A phenylalanine on an exposed β-strand marks this site on a bacterial SnoaL-like domain-containing protein. Around it lie neighboring strands and the target's N-terminal tail.

Target sequence: MTIRLPDAIAAYFAADKNGDEQALCECFTQDAVVVDEGNTYTGKSAIRNWMAHASKQYSYTVEPFAISDVGGRTVVTSHLVGDFPGSPLNLRYAFVLRKGKIAELEIAP

Starting design, an 89-residue minibinder: DERDTADIYFAIPTKKGERDVNVNMLAIKDKNGKWKLDVTGFTVEDEDGEVEIEESELKDYFLGEKEYEEFEKKYEEIADMQKEYLESQ

Here is the predicted structure of the unmutated complex.
Amino acid sequence: MTIRLPDAIAAYFAADKNGDEQALCECFTQDAVVVDEGNTYTGKSAIRNWMAHASKQYSYTVEPFAISDVGGRTVVTSHLVGDFPGSPLNLRYAFVLRKGKIAELEIAP
Amino acid sequence: DERDTADIYFAIPTKKGERDVNVNMLAIKDKNGKWKLDVTGFTVEDEDGEVEIEESELKDYFLGEKEYEEFEKKYEEIADMQKEYLESQ
Repeated sequence: MTIRLPDAIAAYFAADKNGDEQALCECFTQDAVVVDEGNTYTGKSAIRNWMAHASKQYSYTVEPFAISDVGGRTVVTSHLVGDFPGSPLNLRYAFVLRKGKIAELEIAP
Repeated sequence: DERDTADIYFAIPTKKGERDVNVNMLAIKDKNGKWKLDVTGFTVEDEDGEVEIEESELKDYFLGEKEYEEFEKKYEEIADMQKEYLESQ
């Protein structure tokens, strides 16, 4: 199952799937902000470390299955399966895009 | 106003056609602040790209009544998830 995603968002999920930290950084603006599990990561260096830590801790798959555009946000709902506590679950990825890159991302149930 | 409307798209797999049935919805916040969701179309991917199908043709894309009932259940679950998000904003 593969839904159509905006280019920057598709690149984000591809980089995450491949563990490609450099490609992940390229998806974001210079001062982008990620909020995940109540923690805030600002700038490409922090975001790179955030991804690297998550991929070392758990093995998981992410399958986007719904997308909505509302209030200047693109919200992708994905089904996650892995060895993390609470698997499987759905997570919402709320993106703000600027000039074709991710300026803000919040991940929450 | 962008905050009063939302474009929603989601895909539900089928076993019969080895393809997804895609659902397009439009959500509109009414004057009382309540969100209403309406289906605007169903599509499938074929050789010429994404093709709109009639609601009356939906059952033809499933192996039988059981798979169609599973589709309806998943459709309602996903639509409810999208509505819940909109209402939380």

The binder's first strand pairs with the target's backbone at Phe65, Ile67 and Asp69, while its second helix lies across the target's Phe65, Val70, Val75 and Arg92. All structures and binding changes here are computed, not measured. Each round makes one or more swaps in the current lead, the best binder so far.

Problem: What does Ala6→Glu do in the binder's first strand?

Solution: The swap is computed to be strongly unfavorable. Alanine rests against the target's Val70, whereas the variant cannot be placed reliably on the target. A long, charged side chain probably suits this snug, nonpolar spot poorly.

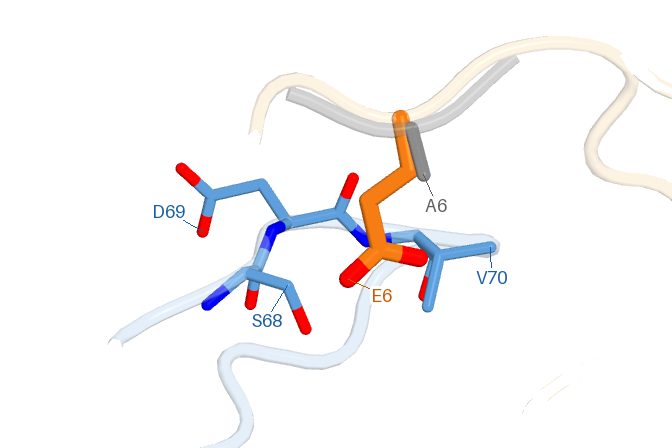
Ala6→Glu is overlaid on the earlier pose, with the old side chain gray, the new one orange and the target's Ser68, Asp69 and Val70 blue. The close-ups each come from a single predicted structure, whose polar contacts are dashed; the text follows the consensus of the predictions, so the two can differ.

Problem: How does Ala11→Val + Met81→Glu fare, in the first strand and second helix?

Solution: The pair is computed to be favorable and becomes the current lead. Valine keeps the backbone hydrogen bond to the target's Phe65 and adds contact with its Ile3. Glutamate trades methionine's packing against Phe65 for a hydrogen bond to the target's Asn90, retaining a backbone bond to its Arg92, although binder Glu84 loses its salt bridge there. Either swap could supply the gain.

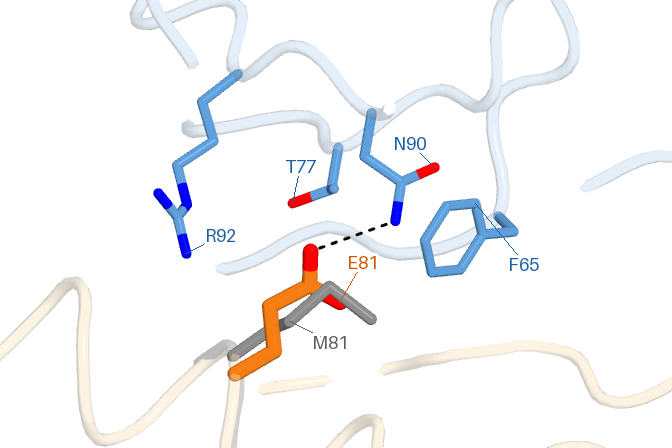
Met81→Glu is shown with the target's Phe65, Thr77, Asn90 and Arg92.

Problem: What if that strand position changes again, with Val11→Lys?

Solution: Lysine is computed to be favorable and is carried forward. It preserves valine's contacts and also reaches the target's Met1 and Thr2, while binder Glu45 settles against that methionine. The likely advantage is lysine's long hydrocarbon stem, which can lie along the tail and leave its charge in water.

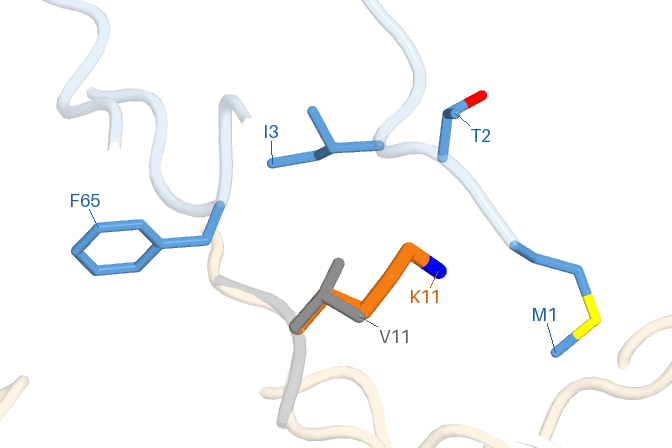
Val11→Lys appears beside the target's Met1, Thr2, Ile3 and Phe65.

Problem: What follows from Ala6→Val + Glu45→Asp, in the first and third strands?

Solution: This round is computed to be unfavorable. Aspartate still meets the target's Met1, but valine only grazes its Val70. Binder Asp7 loses its backbone bond to the target's Asp69, and binder Ile8 and Asp20 lose their packing. A branched side chain may wedge the paired strands apart, though neither swap is tested alone.

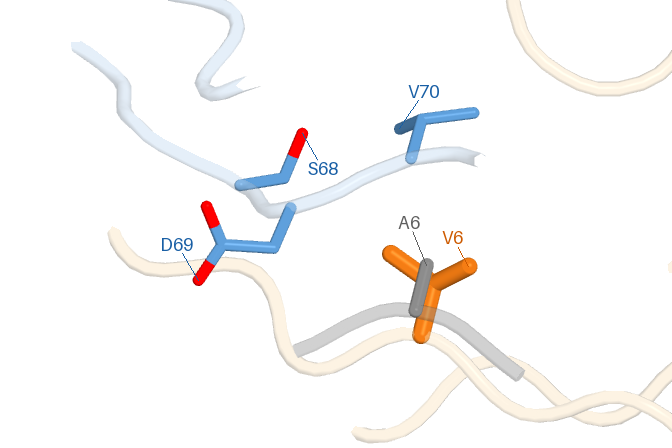
Ala6→Val is drawn with the target's Ser68, Asp69 and Val70.

Problem: How does Asp7→Ser + Asp46→Val + Glu81→Thr turn out, across two strands and the second helix?

Solution: Together they are computed to be very unfavorable. Serine keeps the strand pairing, but threonine lacks glutamate's hydrogen bond to the target's Asn90, probably for want of reach. Valine gives up a faint contact with the target's Met1, which gains binder Pro13 but loses a hydrogen bond from binder Asp20 and packing from Glu45. Either region could account for the decline.

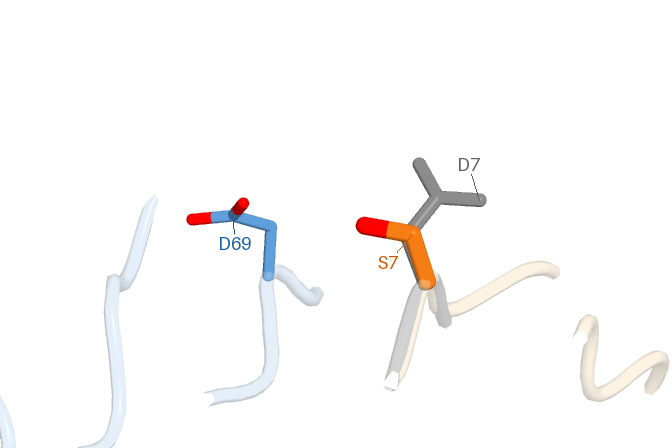
Asp7→Ser is shown opposite the target's Asp69.

Problem: What happens with Asp4→Ile, in the binder's opening loop?

Solution: It is computed to be highly unfavorable. Aspartate has no lasting partner, while isoleucine finds the target's Val70 and the binder shifts. Binder Tyr9 gains bonds to the target's Arg4 and Asp69 but leaves its Ile3, and binder Ala6 and Ile8 lose their packing. The new hydrophobic contact seems to compete with the existing fit.

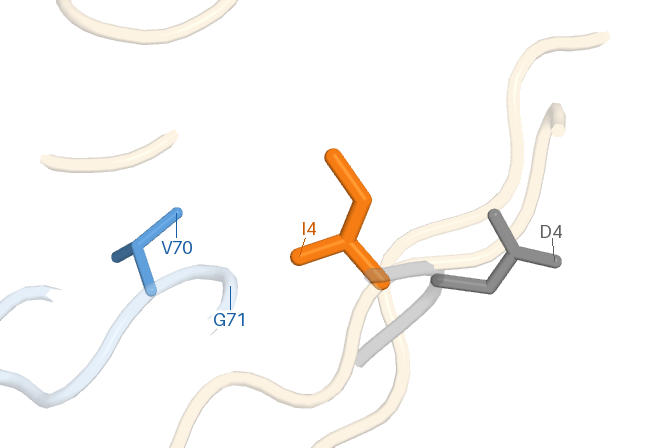
Asp4→Ile appears near the target's Val70 and Gly71.

Problem: Where does Phe10→Trp + Asp46→Val + Leu86→Met take the design, changing two strands and the second helix?

Solution: The combination is computed to be strongly unfavorable. Phenylalanine sits against the target's Ala66, but tryptophan merely brushes its Phe65. Methionine keeps leucine's contact with the target's Val70, and valine has no steady partner. The binder moves, engaging its Asp4 while its Ala6, Asp7 and Ile8 lose contacts. Tryptophan's bulk is a plausible but unproven cause.

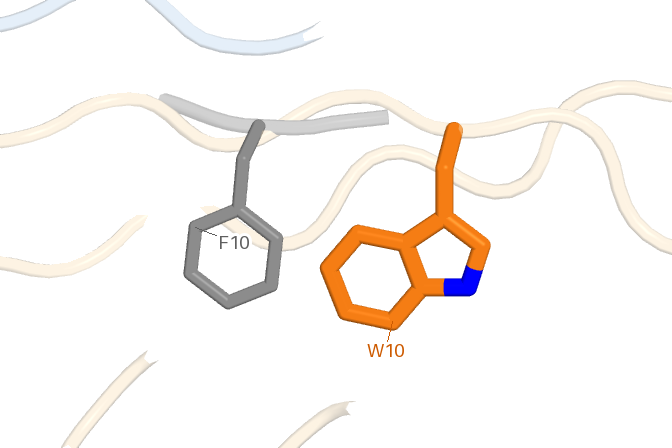
Phe10→Trp is shown with the old binder overlaid on the new pose.

Problem: What comes of Glu50→Asp + Ile78→Ala + Glu81→Lys, in the fourth strand and second helix?

Solution: These swaps are computed to be very unfavorable, and no dependable pose emerges. In the current lead, the original residues respectively form a salt bridge with the target's Arg4, cover its Phe65 and bond to its Asn90 and Arg92. Shorter side chains and a positive charge near arginine could all contribute.

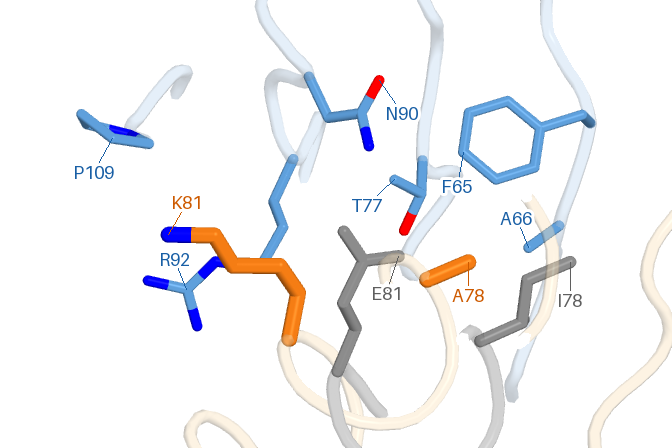
Ile78→Ala + Glu81→Lys is drawn with target residues including Phe65, Asn90 and Arg92.

Problem: How does Tyr9→Ser + Ile78→Phe do, in the first strand and second helix?

Solution: The result is computed to be highly unfavorable. Serine keeps the backbone bond but loses tyrosine's packing against the target's Ile3 and Ile67. Phenylalanine covers the target's Ala66 as well as Phe65, yet helix hydrogen bonds to its Asn90 and Thr77 disappear. A new salt bridge from binder Lys11 to the target's Glu63 apparently cannot compensate.

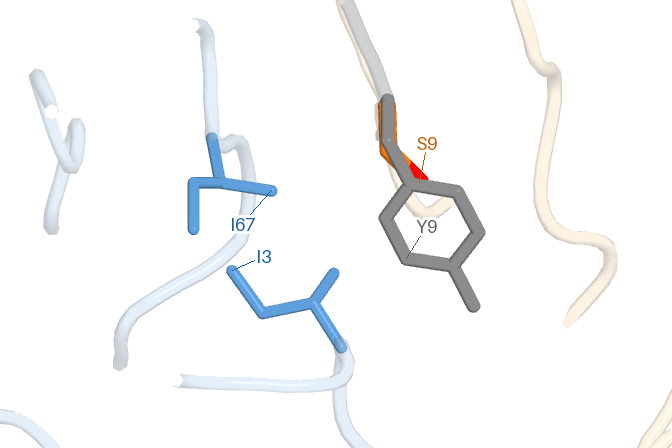
Tyr9→Ser appears with the target's Ile3 and Ile67.

Problem: What is the effect of Leu86→Val, near the end of the second helix?

Solution: Valine is computed to be unfavorable. Leucine presses against the target's Val70, which the shorter side chain hardly reaches. Binder Tyr85 and Gln89 pick up contact there without making up the difference, suggesting that length matters alongside hydrophobicity.

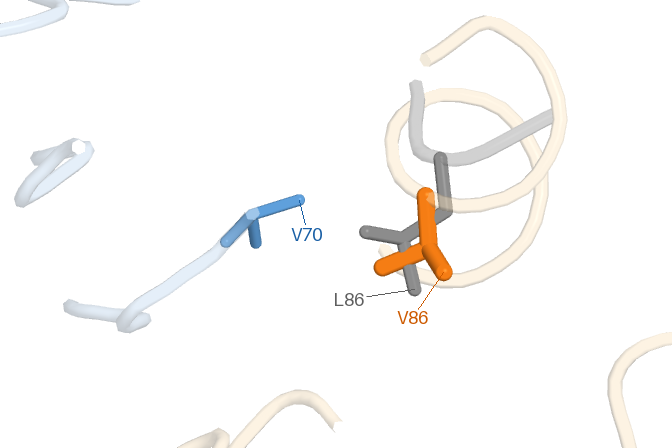
Leu86→Val is shown beside the target's Val70.

Problem: How does the first strand respond to Tyr9→Leu?

Solution: The swap is computed to be roughly neutral, so the current lead keeps tyrosine. Leucine retains both the packing against the target's Ile3 and Ile67 and the backbone bond. An aromatic ring therefore seems optional if enough nonpolar surface remains.

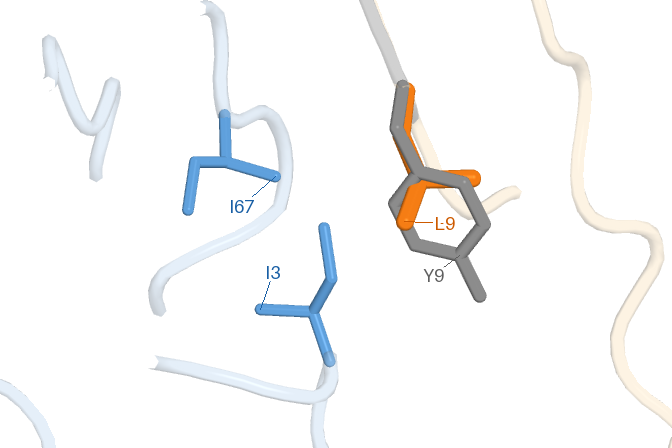
Tyr9→Leu is drawn with the target's Ile3 and Ile67.

Problem: What about Ile8→Leu + Glu45→Asp, in the first and third strands?

Solution: This pair is computed to be strongly unfavorable. Packing fades to a light touch both between binder position 8 and the target's Ser68 and between binder position 45 and the target's Met1. Binder Glu81 also loses its bond to the target's Asn90. Even chemically similar replacements can apparently spoil the fit through shape and reach.

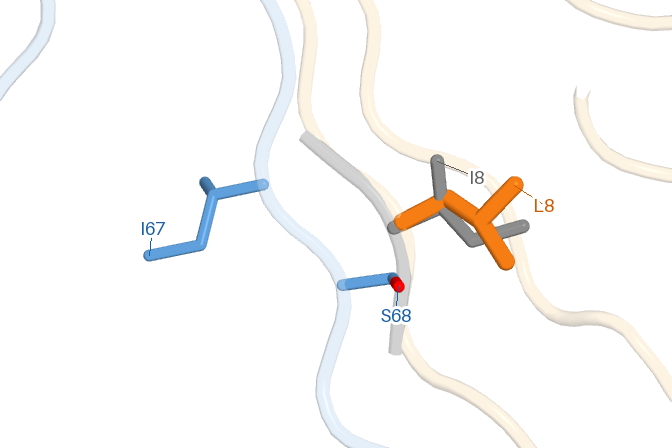
Ile8→Leu appears next to the target's Ile67 and Ser68.

Problem: What does Arg3→Met + Arg19→Phe + Glu47→Phe do, in two loops and the second strand?

Solution: The set is computed to be very unfavorable. The original residues only skim the target, around its Val70, Gly71 and Met1. Methionine remains marginal, neither phenylalanine finds a lasting partner, and binder Asp20 loses its hydrogen bond to the target's Met1 backbone. These modest changes do not fully explain so large a drop.

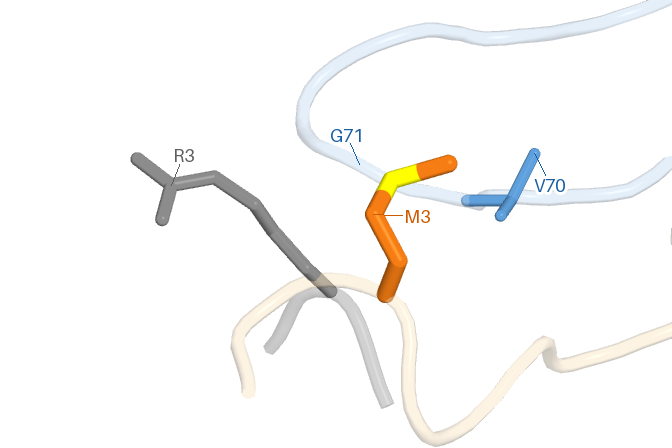
Arg3→Met is shown near the target's Val70 and Gly71.

Problem: How does Asp1→Ser + Tyr9→Phe + Lys74→Glu fare, in the opening loop, first strand and second helix?

Solution: This round is computed to be favorable, and all three swaps join the current lead. Phenylalanine keeps tyrosine's contacts with the target's Ile3 and Ile67, while binder positions 1 and 74 have no steady contact before or after. Dropping a hydroxyl may suit the nonpolar patch, but the contacts do not reveal which swap helps.

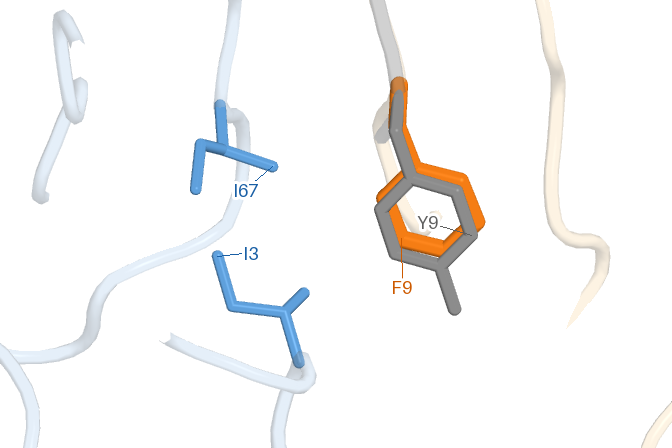
Tyr9→Phe is drawn beside the target's Ile3 and Ile67.

Problem: What follows from Phe9→Val + Gln82→His, in the first strand and second helix?

Solution: The two are computed to be highly unfavorable together. Valine holds the backbone bond but no longer covers the target's Ile3 and Ile67. Histidine replaces glutamine's hydrogen bond to the target's Thr77 with glancing contacts. These losses seem to outweigh new polar links to the target's Ser68 and Arg92.

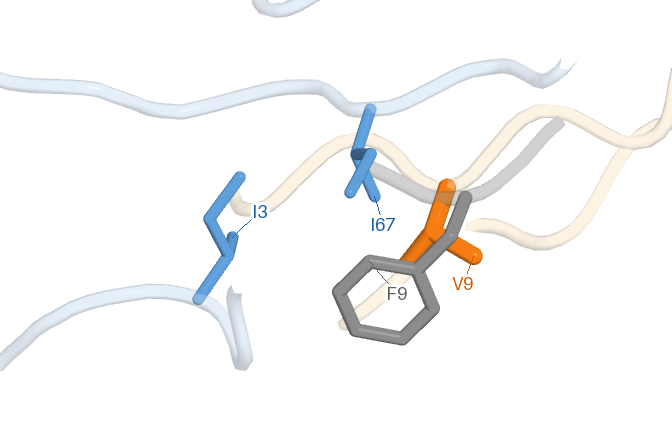
Phe9→Val appears with the target's Ile3 and Ile67.

Problem: What happens with Asp20→Glu, in the second strand?

Solution: Glutamate is computed to be strongly unfavorable. Both side chains lie against the target's Met1, and binder Lys11 even gains a hydrogen bond to that residue's backbone. The contacts leave this result unexplained.

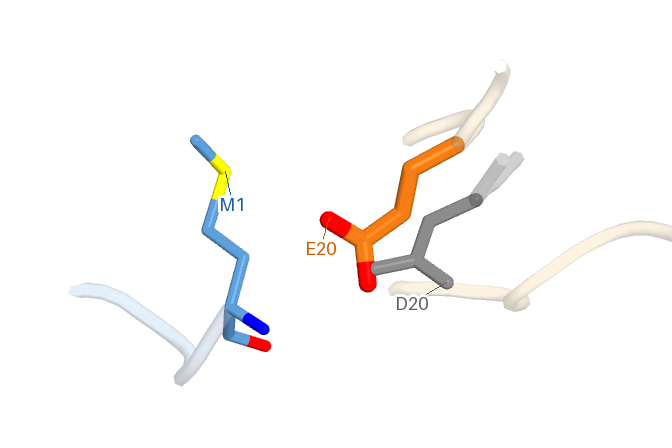
Asp20→Glu is shown with the target's Met1.

The best design overall carries Asp1→Ser + Tyr9→Phe + Ala11→Lys + Lys74→Glu + Met81→Glu. It is computed to be far more favorable than the start, with a confidently predicted interface.

Final sequence: SERDTADIFFKIPTKKGERDVNVNMLAIKDKNGKWKLDVTGFTVEDEDGEVEIEESELKDYFLGEKEYEEFEKEYEEIADEQKEYLESQ

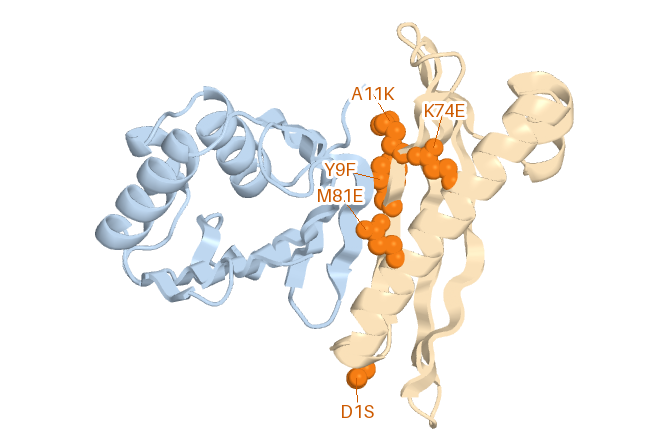
The final complex shows the target in pale blue and the binder in pale orange, with side chains that differ from the start as orange spheres.

Against this target, the predictions favor a binder strand whose positions 7, 9 and 11 pair with the target's backbone at Asp69, Ile67 and Phe65. Along that strand, they prefer a small alanine at 6, a sizeable hydrophobic residue such as phenylalanine at 9, and a long lysine at 11 to follow the target's tail. Binder Ile8, Phe10 and Glu45 are best retained, though each is changed only in combination, and Asp20 is preferred to glutamate beside the target's Met1.

On the binder's helix, the favored design covers the target's Phe65 with Ile78, its Val75 and Arg92 with Tyr85, and its Val70 with Leu86. Polar Glu81 and Gln82 on that helix reach the target's Asn90 and Thr77. The predictions discourage crowding the paired strands, shortening side chains that cover nonpolar patches, and adding hydrophobic residues at the rim, where they may find no partner or shift the whole binder.